Engineer: The target is a TP901-1 family phage major tail protein from Hyphomicrobiales, and the binder is a nanobody.

Target sequence: MVAQKGKDLLLKIDFDGLGNFVTVAGLRSRRLAFNSETVDVTDADSAGRWRELLAGSGVQRASASGSGIFKDAQSDAAIRSRFFSAEIVDWQLAIPGFGLVEGPFQITALEYAGSHDGEVTFEIGLESAGAISFAAAP

Starting nanobody: QLQLVESGGGLVQAGGSLRLSCTASGSIYSMGWFRQGPGKEREFVAVIMWKDGVTYYVDSVKGRFTISRDNAKNTLYLQMNSLKSEDTAVYYCAAGDRPFRDLAYWGKGTRVTVSS

The two are predicted to dock like this:
């Protein structure tokens, strides 16, 4: 069972440079932005605008962020390794019904916090670091 | 540039073990194993980051397969224990020399057959 159920946006990291895209486990909330403007894929006017912009040549940068519960999954080791090495690697930002954004990103923020309940929460931030591509969902 | 030679495949009974090897002829960022069973698409099995040894496994092999490396010999290993018939596949060694996949390198594969 995925630690965070039923949500549309998946953040996947090319863990190894071999095209093995691994989903970030434990995410409960997710945010996506193009050219620093947040994308709301559930609003038909906003989604249509961004699909059109992404199909054209108007997007120069993308960012994503997420928060959730740290599960010490295998994906967590990969994320920590890439954050501390400051490496730029390929990511996929997958949004069923909207499309797939793919390209180089850097992990720009990675925070872990304890709670009085004993659970560890985390936050992650990504910023595009080169050309991104977009494939609209059919 | 990066050349990969696999070995160690063969015929084995269910519940048995095999150890695969792959020797690389160049600089390595990461190395891993993929497999393709009869009539199936190639799938990821396991990977190790060469510098820090961080590993990742597909769920179906966790606890049964162990990926490891010998830096001095530039050699990747896959220890496969508790083999099942569903593990029957051609196993491919793959390597990257940088974090971007557009230069990934692949061996020709080694066949593993698990009989019941």
């Amino acid at each position: 069972m995925v630690a965070q159920k039923g949500k549309d946006l998946l953040l996947k990291i090319d863990f190894d440079g071999l095209g093995n895209f691994v989903t970030v486990a434990g995410l409960r909330s997710r945010r996506l932005a193009f050219n620093s403007e947040t994308v709301d894929v559930t609003d038909a006017d906003s989604a249509g605008r961004w699909r059109e912009l992404l199909a054209g040549s108007g997007v120069q940068r993308a960012s994503a962020s997420g928060s959730g519960i740290f599960k010490d999954a295998q994906s967590d080791a990969a994320i920590r390794s890439r954050f501390f090495s400051a490496e730029i690697v390929d990511w996929q930002l997958a949004i069923p019904g909207f499309g797939l954004v793919e390209g180089p990103f850097q992990i720009t923020a990675l925070e872990y916090a304890g709670s009085h309940d004993g659970e560890v929460t985390f936050e992650i931030g990504l910023e595009s670091a080169g050309a991104i591509s977009f494939a609209a969902a059919p | 540039q990066l050349q990969l030679v696999e070995s160690g495949g063969g015929l084995v009974q269910a519940g048995g073990s095999l150890r695969l090897s792959c020797t690389a002829s160049g600089s390595i960022y990461s190395m891993g194993w993929f497999r393709q069973g009869p009539g199936k698409e190639r799938e990821f099995v396991a990977v190790i980051m060469w510098k820090d040894g961080v590993t990742y496994y597909v769920d179906s092999v966790k606890g049964r397969f162990t990926i490891s490396r010998d830096n001095a010999k530039n050699t990747l290993y896959l220890q496969m224990n508790s083999l099942k018939s569903e593990d029957t596949a051609v196993y491919y060694c793959a390597a990257g020399d940088r974090p971007f996949r557009d230069l990934a390198y692949w061996g020709k594969g080694t066949r593993v057959t698990v009989s019941s």

Where is the site?

Analyst: It spans the target's loop around F15 to V22, a helix from Q74 to R82, and a patch comprising E87 to D90 and P104. Numbering is sequential along each chain, without an antibody scheme. All structures and binding outcomes here are computed rather than measured.

Engineer: If the binder carries M49I, does binding get stronger?

Analyst: Yes, it is predicted to get stronger. Isoleucine keeps methionine's packing on target F15 and D16 but leaves R82, which gains a salt bridge with binder D52. Binder Y29 trades its hydrogen bond to target E87 for one to the F15 backbone. The shorter side chain may let its neighbours settle. M49I enters the working design.

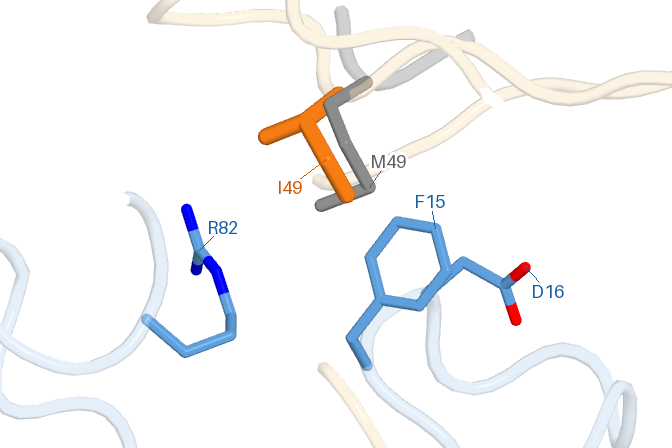
M49I is shown with target F15, D16 and R82, the old side chain gray, the new one orange and target residues blue. Here and below, any dashes link polar atoms that lie close in one sampled model; the text follows the consensus of the predictions, so the two can differ.

Engineer: Is Y29W/V47I/R101G harmful or helpful to the complex?

Analyst: Very harmful, with no reliable pose predicted. Binder Y29 normally hydrogen-bonds to target F15 and R82, V47 rests against target F15 and D16, and R101 lies along the same loop. No single mutation can be blamed.

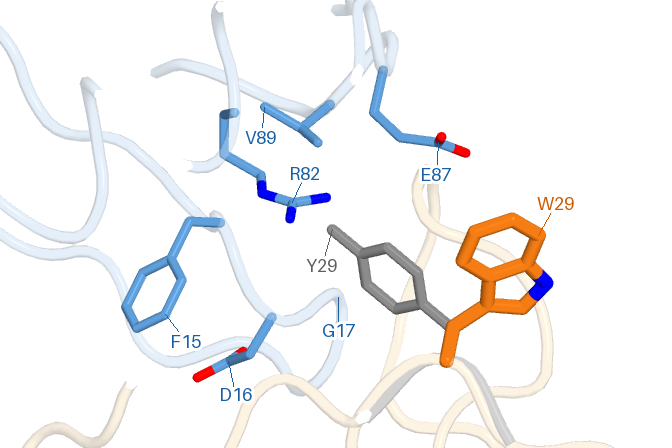
Y29W is overlaid on the earlier pose near target F15, R82 and E87.

Engineer: Does S30Y/Y56D/R101H strengthen binding?

Analyst: No, predicted binding gets far weaker, and the pose is uncertain. The variant replaces a serine hydrogen-bonded to the target's D16 backbone, a ring against target F15, V22 and Q74, and the arginine along the loop. Any of these could matter.

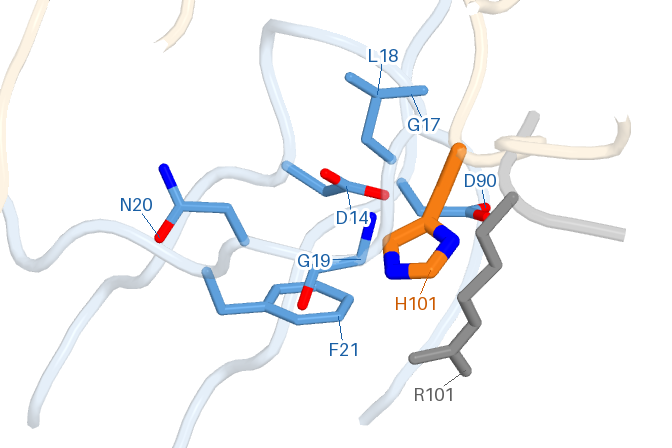
R101H is overlaid on the earlier pose near target G17, L18 and G19.

Engineer: Does V47T/V54Y/Y56Q bind better or worse than the working design?

Analyst: Worse, by prediction. The new residues add hydrogen bonds to target D16, A78 and Q74, respectively, but position 56 loses target V22, and binder D52 loses its hydrogen bond to target S81. The added bonds may not repay the cost of burying polar groups.

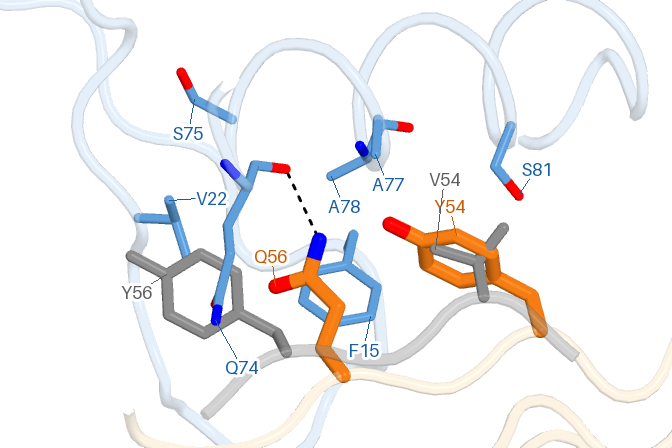
Y56Q and V54Y appear with target F15, V22, Q74 and A78.

Engineer: What does G96A/P99A/F100L do to affinity?

Analyst: It raises predicted affinity. In the binder's CDR3 loop, L100 nestles against target I88, V89, D90 and P104, a patch phenylalanine only grazes. A96 meets target G17, and position 99 shifts from target V89 to E87, although binder R101 loses its backbone hydrogen bond and salt bridge. Leucine may fit better, but the credit belongs to the set, and all three join the working design.

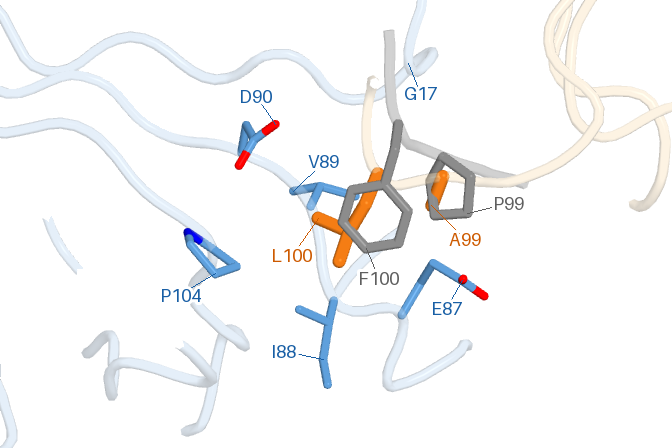
F100L and P99A appear with target E87, I88, V89, D90 and P104.

Engineer: If the binder carries A104N, does binding get stronger?

Analyst: No, modelled binding stays about the same. Asparagine presses against target L18, which alanine only brushes, while binder R101 loses target G17. The working design keeps alanine.

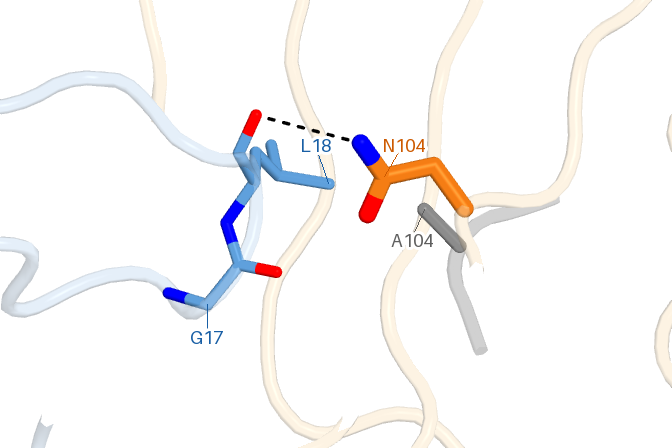
A104N appears with target G17 and L18.

Engineer: Is S30E/A99L/R101L harmful or helpful?

Analyst: Very harmful in the prediction, which finds no convincing pose. Glutamate may be repelled by target D16, serine's hydrogen-bond partner. The leucines also replace residues touching target E87 and G17, so the cause is unresolved.

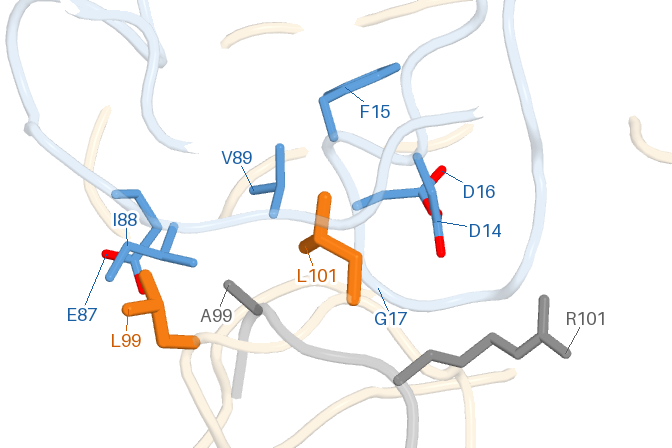
A99L and R101L are overlaid on the earlier pose near target G17 and E87.

Engineer: Does D52L/A95L/L100W strengthen binding?

Analyst: No, computed binding is much weaker, without a dependable pose. Leucine cannot reproduce D52's polar bonds to target S81 and R82. Extra bulk might also crowd target L18 at position 95, or the target's I88 patch at position 100.

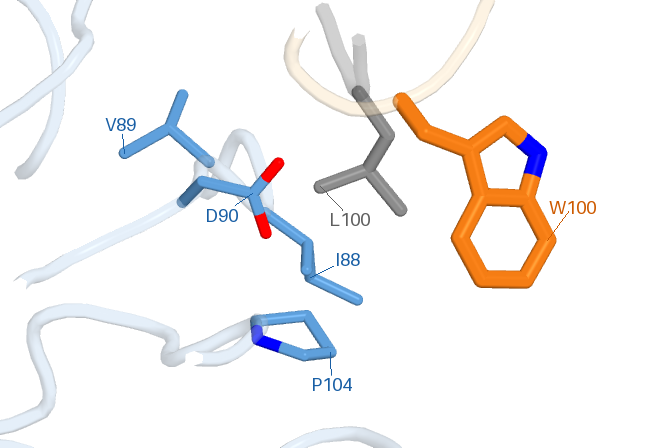
L100W is overlaid on the earlier pose near target I88, V89, D90 and P104.

Engineer: Does V54S bind better or worse than the working design?

Analyst: Far worse, as modelled. This CDR2 valine leans on S81 in the target helix, whereas serine makes no lasting contact. Binder Y56 also shifts from target V22 to A78, so valine may help position that ring.

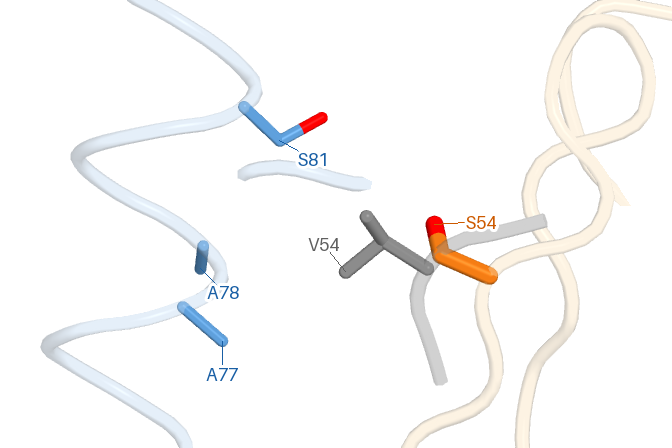
V54S appears with target A77, A78 and S81.

Engineer: What does Y29R/S30R/L100I do to affinity?

Analyst: It sharply reduces predicted affinity and leaves the pose unsettled. Arginines might seem suited to target D16 and E87, but they replace the specific hydrogen bonds of binder Y29 and S30. This variant alone cannot separate that from the change against target I88.

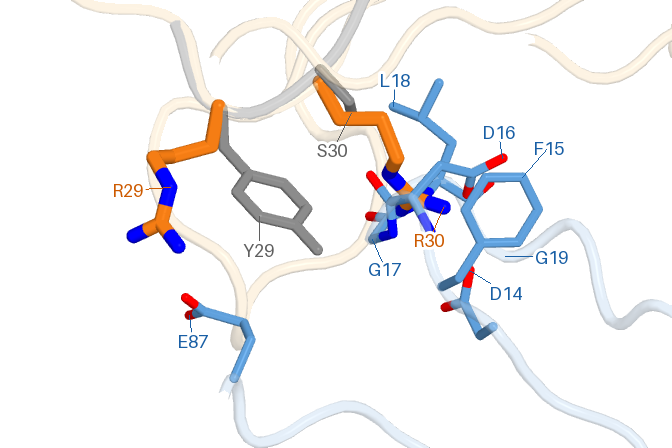
Y29R and S30R are overlaid on the earlier pose near target F15, D16 and E87.

Engineer: If the binder carries D52G, does binding get stronger?

Analyst: No, it is expected to weaken greatly, and no trustworthy pose emerges. Glycine removes the hydrogen bond to target S81 and the salt bridge to R82, probably an important anchor. It may also loosen CDR2.

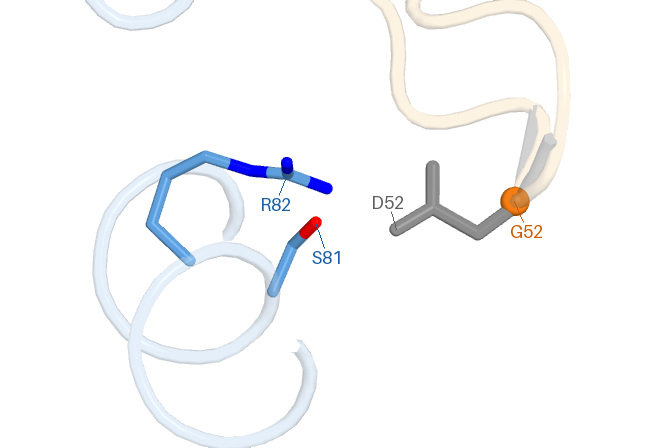
D52G is overlaid on the earlier pose near target S81 and R82.

Engineer: Is I49L/R98Y/A99G harmful or helpful?

Analyst: Neither; it is predicted to be roughly neutral. L49 keeps target F15 and D16 and adds R82, position 98 still only skims target G17, and G99 gives up packing on target E87. Gains and losses may cancel, and none of these mutations is kept.

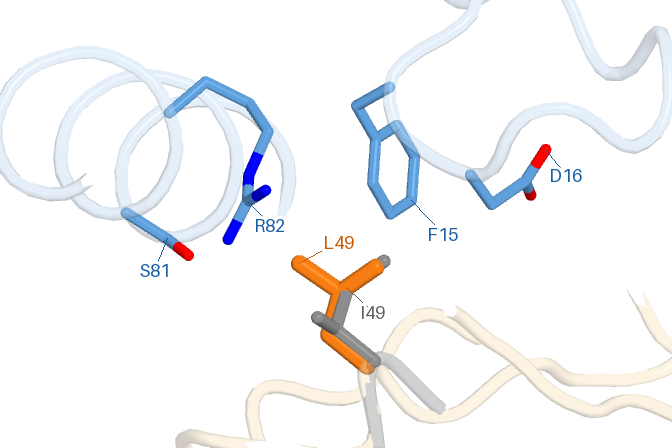
I49L appears with target F15, D16, S81 and R82.

Engineer: Does L100I alone strengthen binding?

Analyst: No, computed binding stays about the same, so leucine remains. Both isomers cover target I88, V89, D90 and P104, though binder D52 loses its hydrogen bond to target S81. This points to the arginines as the likely problem in Y29R/S30R/L100I.

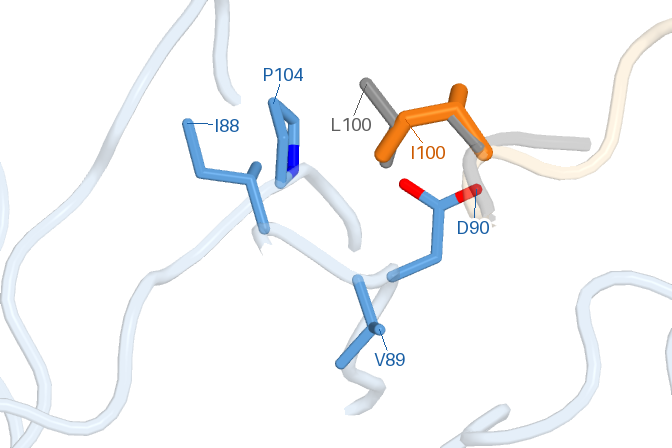
L100I appears with target I88, V89, D90 and P104.

Engineer: Does Y29R/Y56K/L100Y bind better or worse than the working design?

Analyst: Far worse, with no credible pose predicted. Positive charges replace the rings beside target F15, and a larger ring replaces leucine against target I88 and V89. Their effects cannot be separated here.

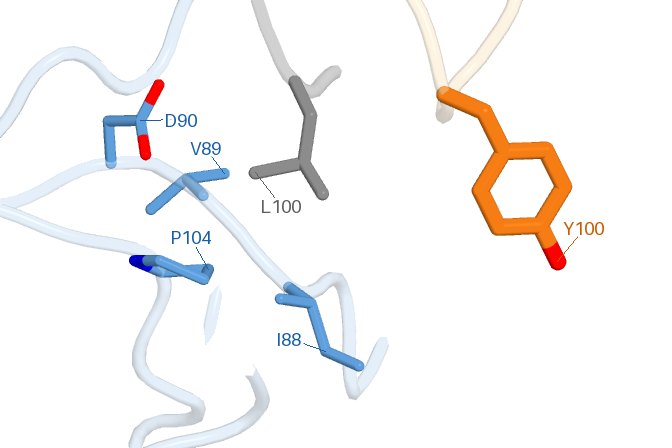
L100Y is overlaid on the earlier pose near target I88, V89, D90 and P104.

Engineer: What does Y56K alone do to affinity?

Analyst: It greatly reduces predicted affinity. Lysine still reaches target F15, V22 and Q74, and only binder V54's contact with target S81 disappears, so the contacts explain little. A flexible, charged chain probably suits this partly hydrophobic surface less than a ring does.

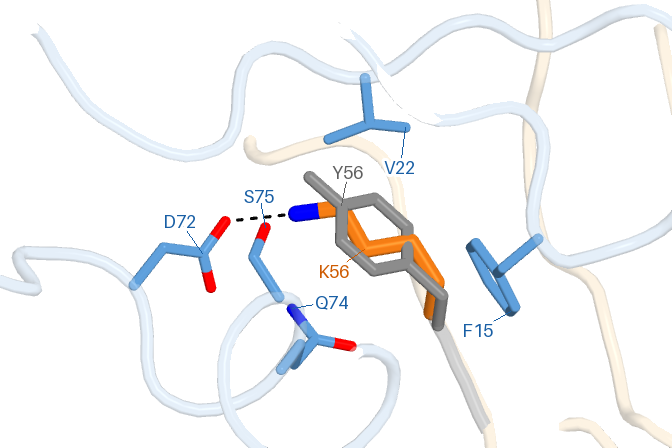
Y56K appears with target F15, V22 and Q74.

Engineer: If the binder carries A104S, does binding get stronger?

Analyst: No, predicted binding is about the same. Serine, like alanine, hardly reaches target L18, although binder A96 now meets it. The mutation is not kept.

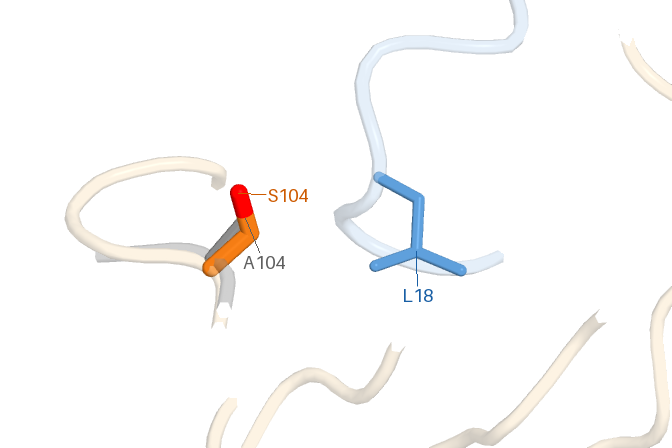
A104S appears with target L18.

Engineer: Which design is best overall?

Analyst: The one carrying M49I/G96A/P99A/F100L. It is predicted to bind far better than the start, with a confidently modelled interface.

Final sequence: QLQLVESGGGLVQAGGSLRLSCTASGSIYSMGWFRQGPGKEREFVAVIIWKDGVTYYVDSVKGRFTISRDNAKNTLYLQMNSLKSEDTAVYYCAAADRALRDLAYWGKGTRVTVSS

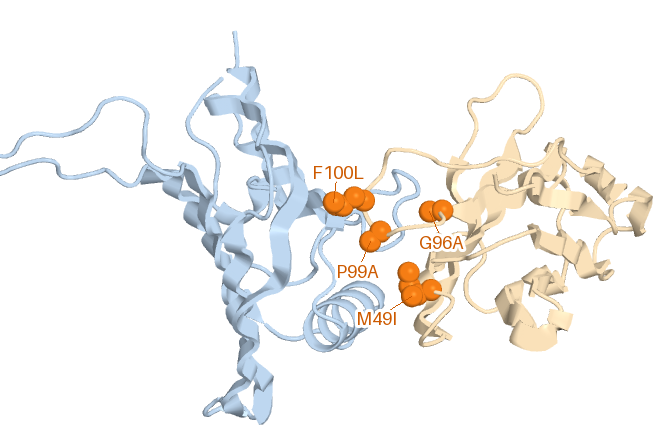
The whole final complex shows the target in pale blue and the binder in pale orange, with side chains that differ from the start as orange spheres.

Engineer: What does this target want from a binder?

Analyst: The predictions favor surrounding target F15 and D16 with aliphatic side chains at binder positions 47 and 49, plus hydrogen bonds from Y29 and S30, though 29, 30 and 47 are only varied in combinations. Along the target helix, single mutations support an acidic D52, a hydrophobic V54 and an aromatic Y56 on the binder. The target's I88 patch suits leucine or isoleucine at binder position 100, accompanied by small residues at 96 and 99, while binder position 104 tolerates small polar replacements.

The predictions disfavor removing the acid at 52, or putting serine at 54 or lysine at 56. Less certainly, they argue against arginines at 29 and 30 and large rings at 100.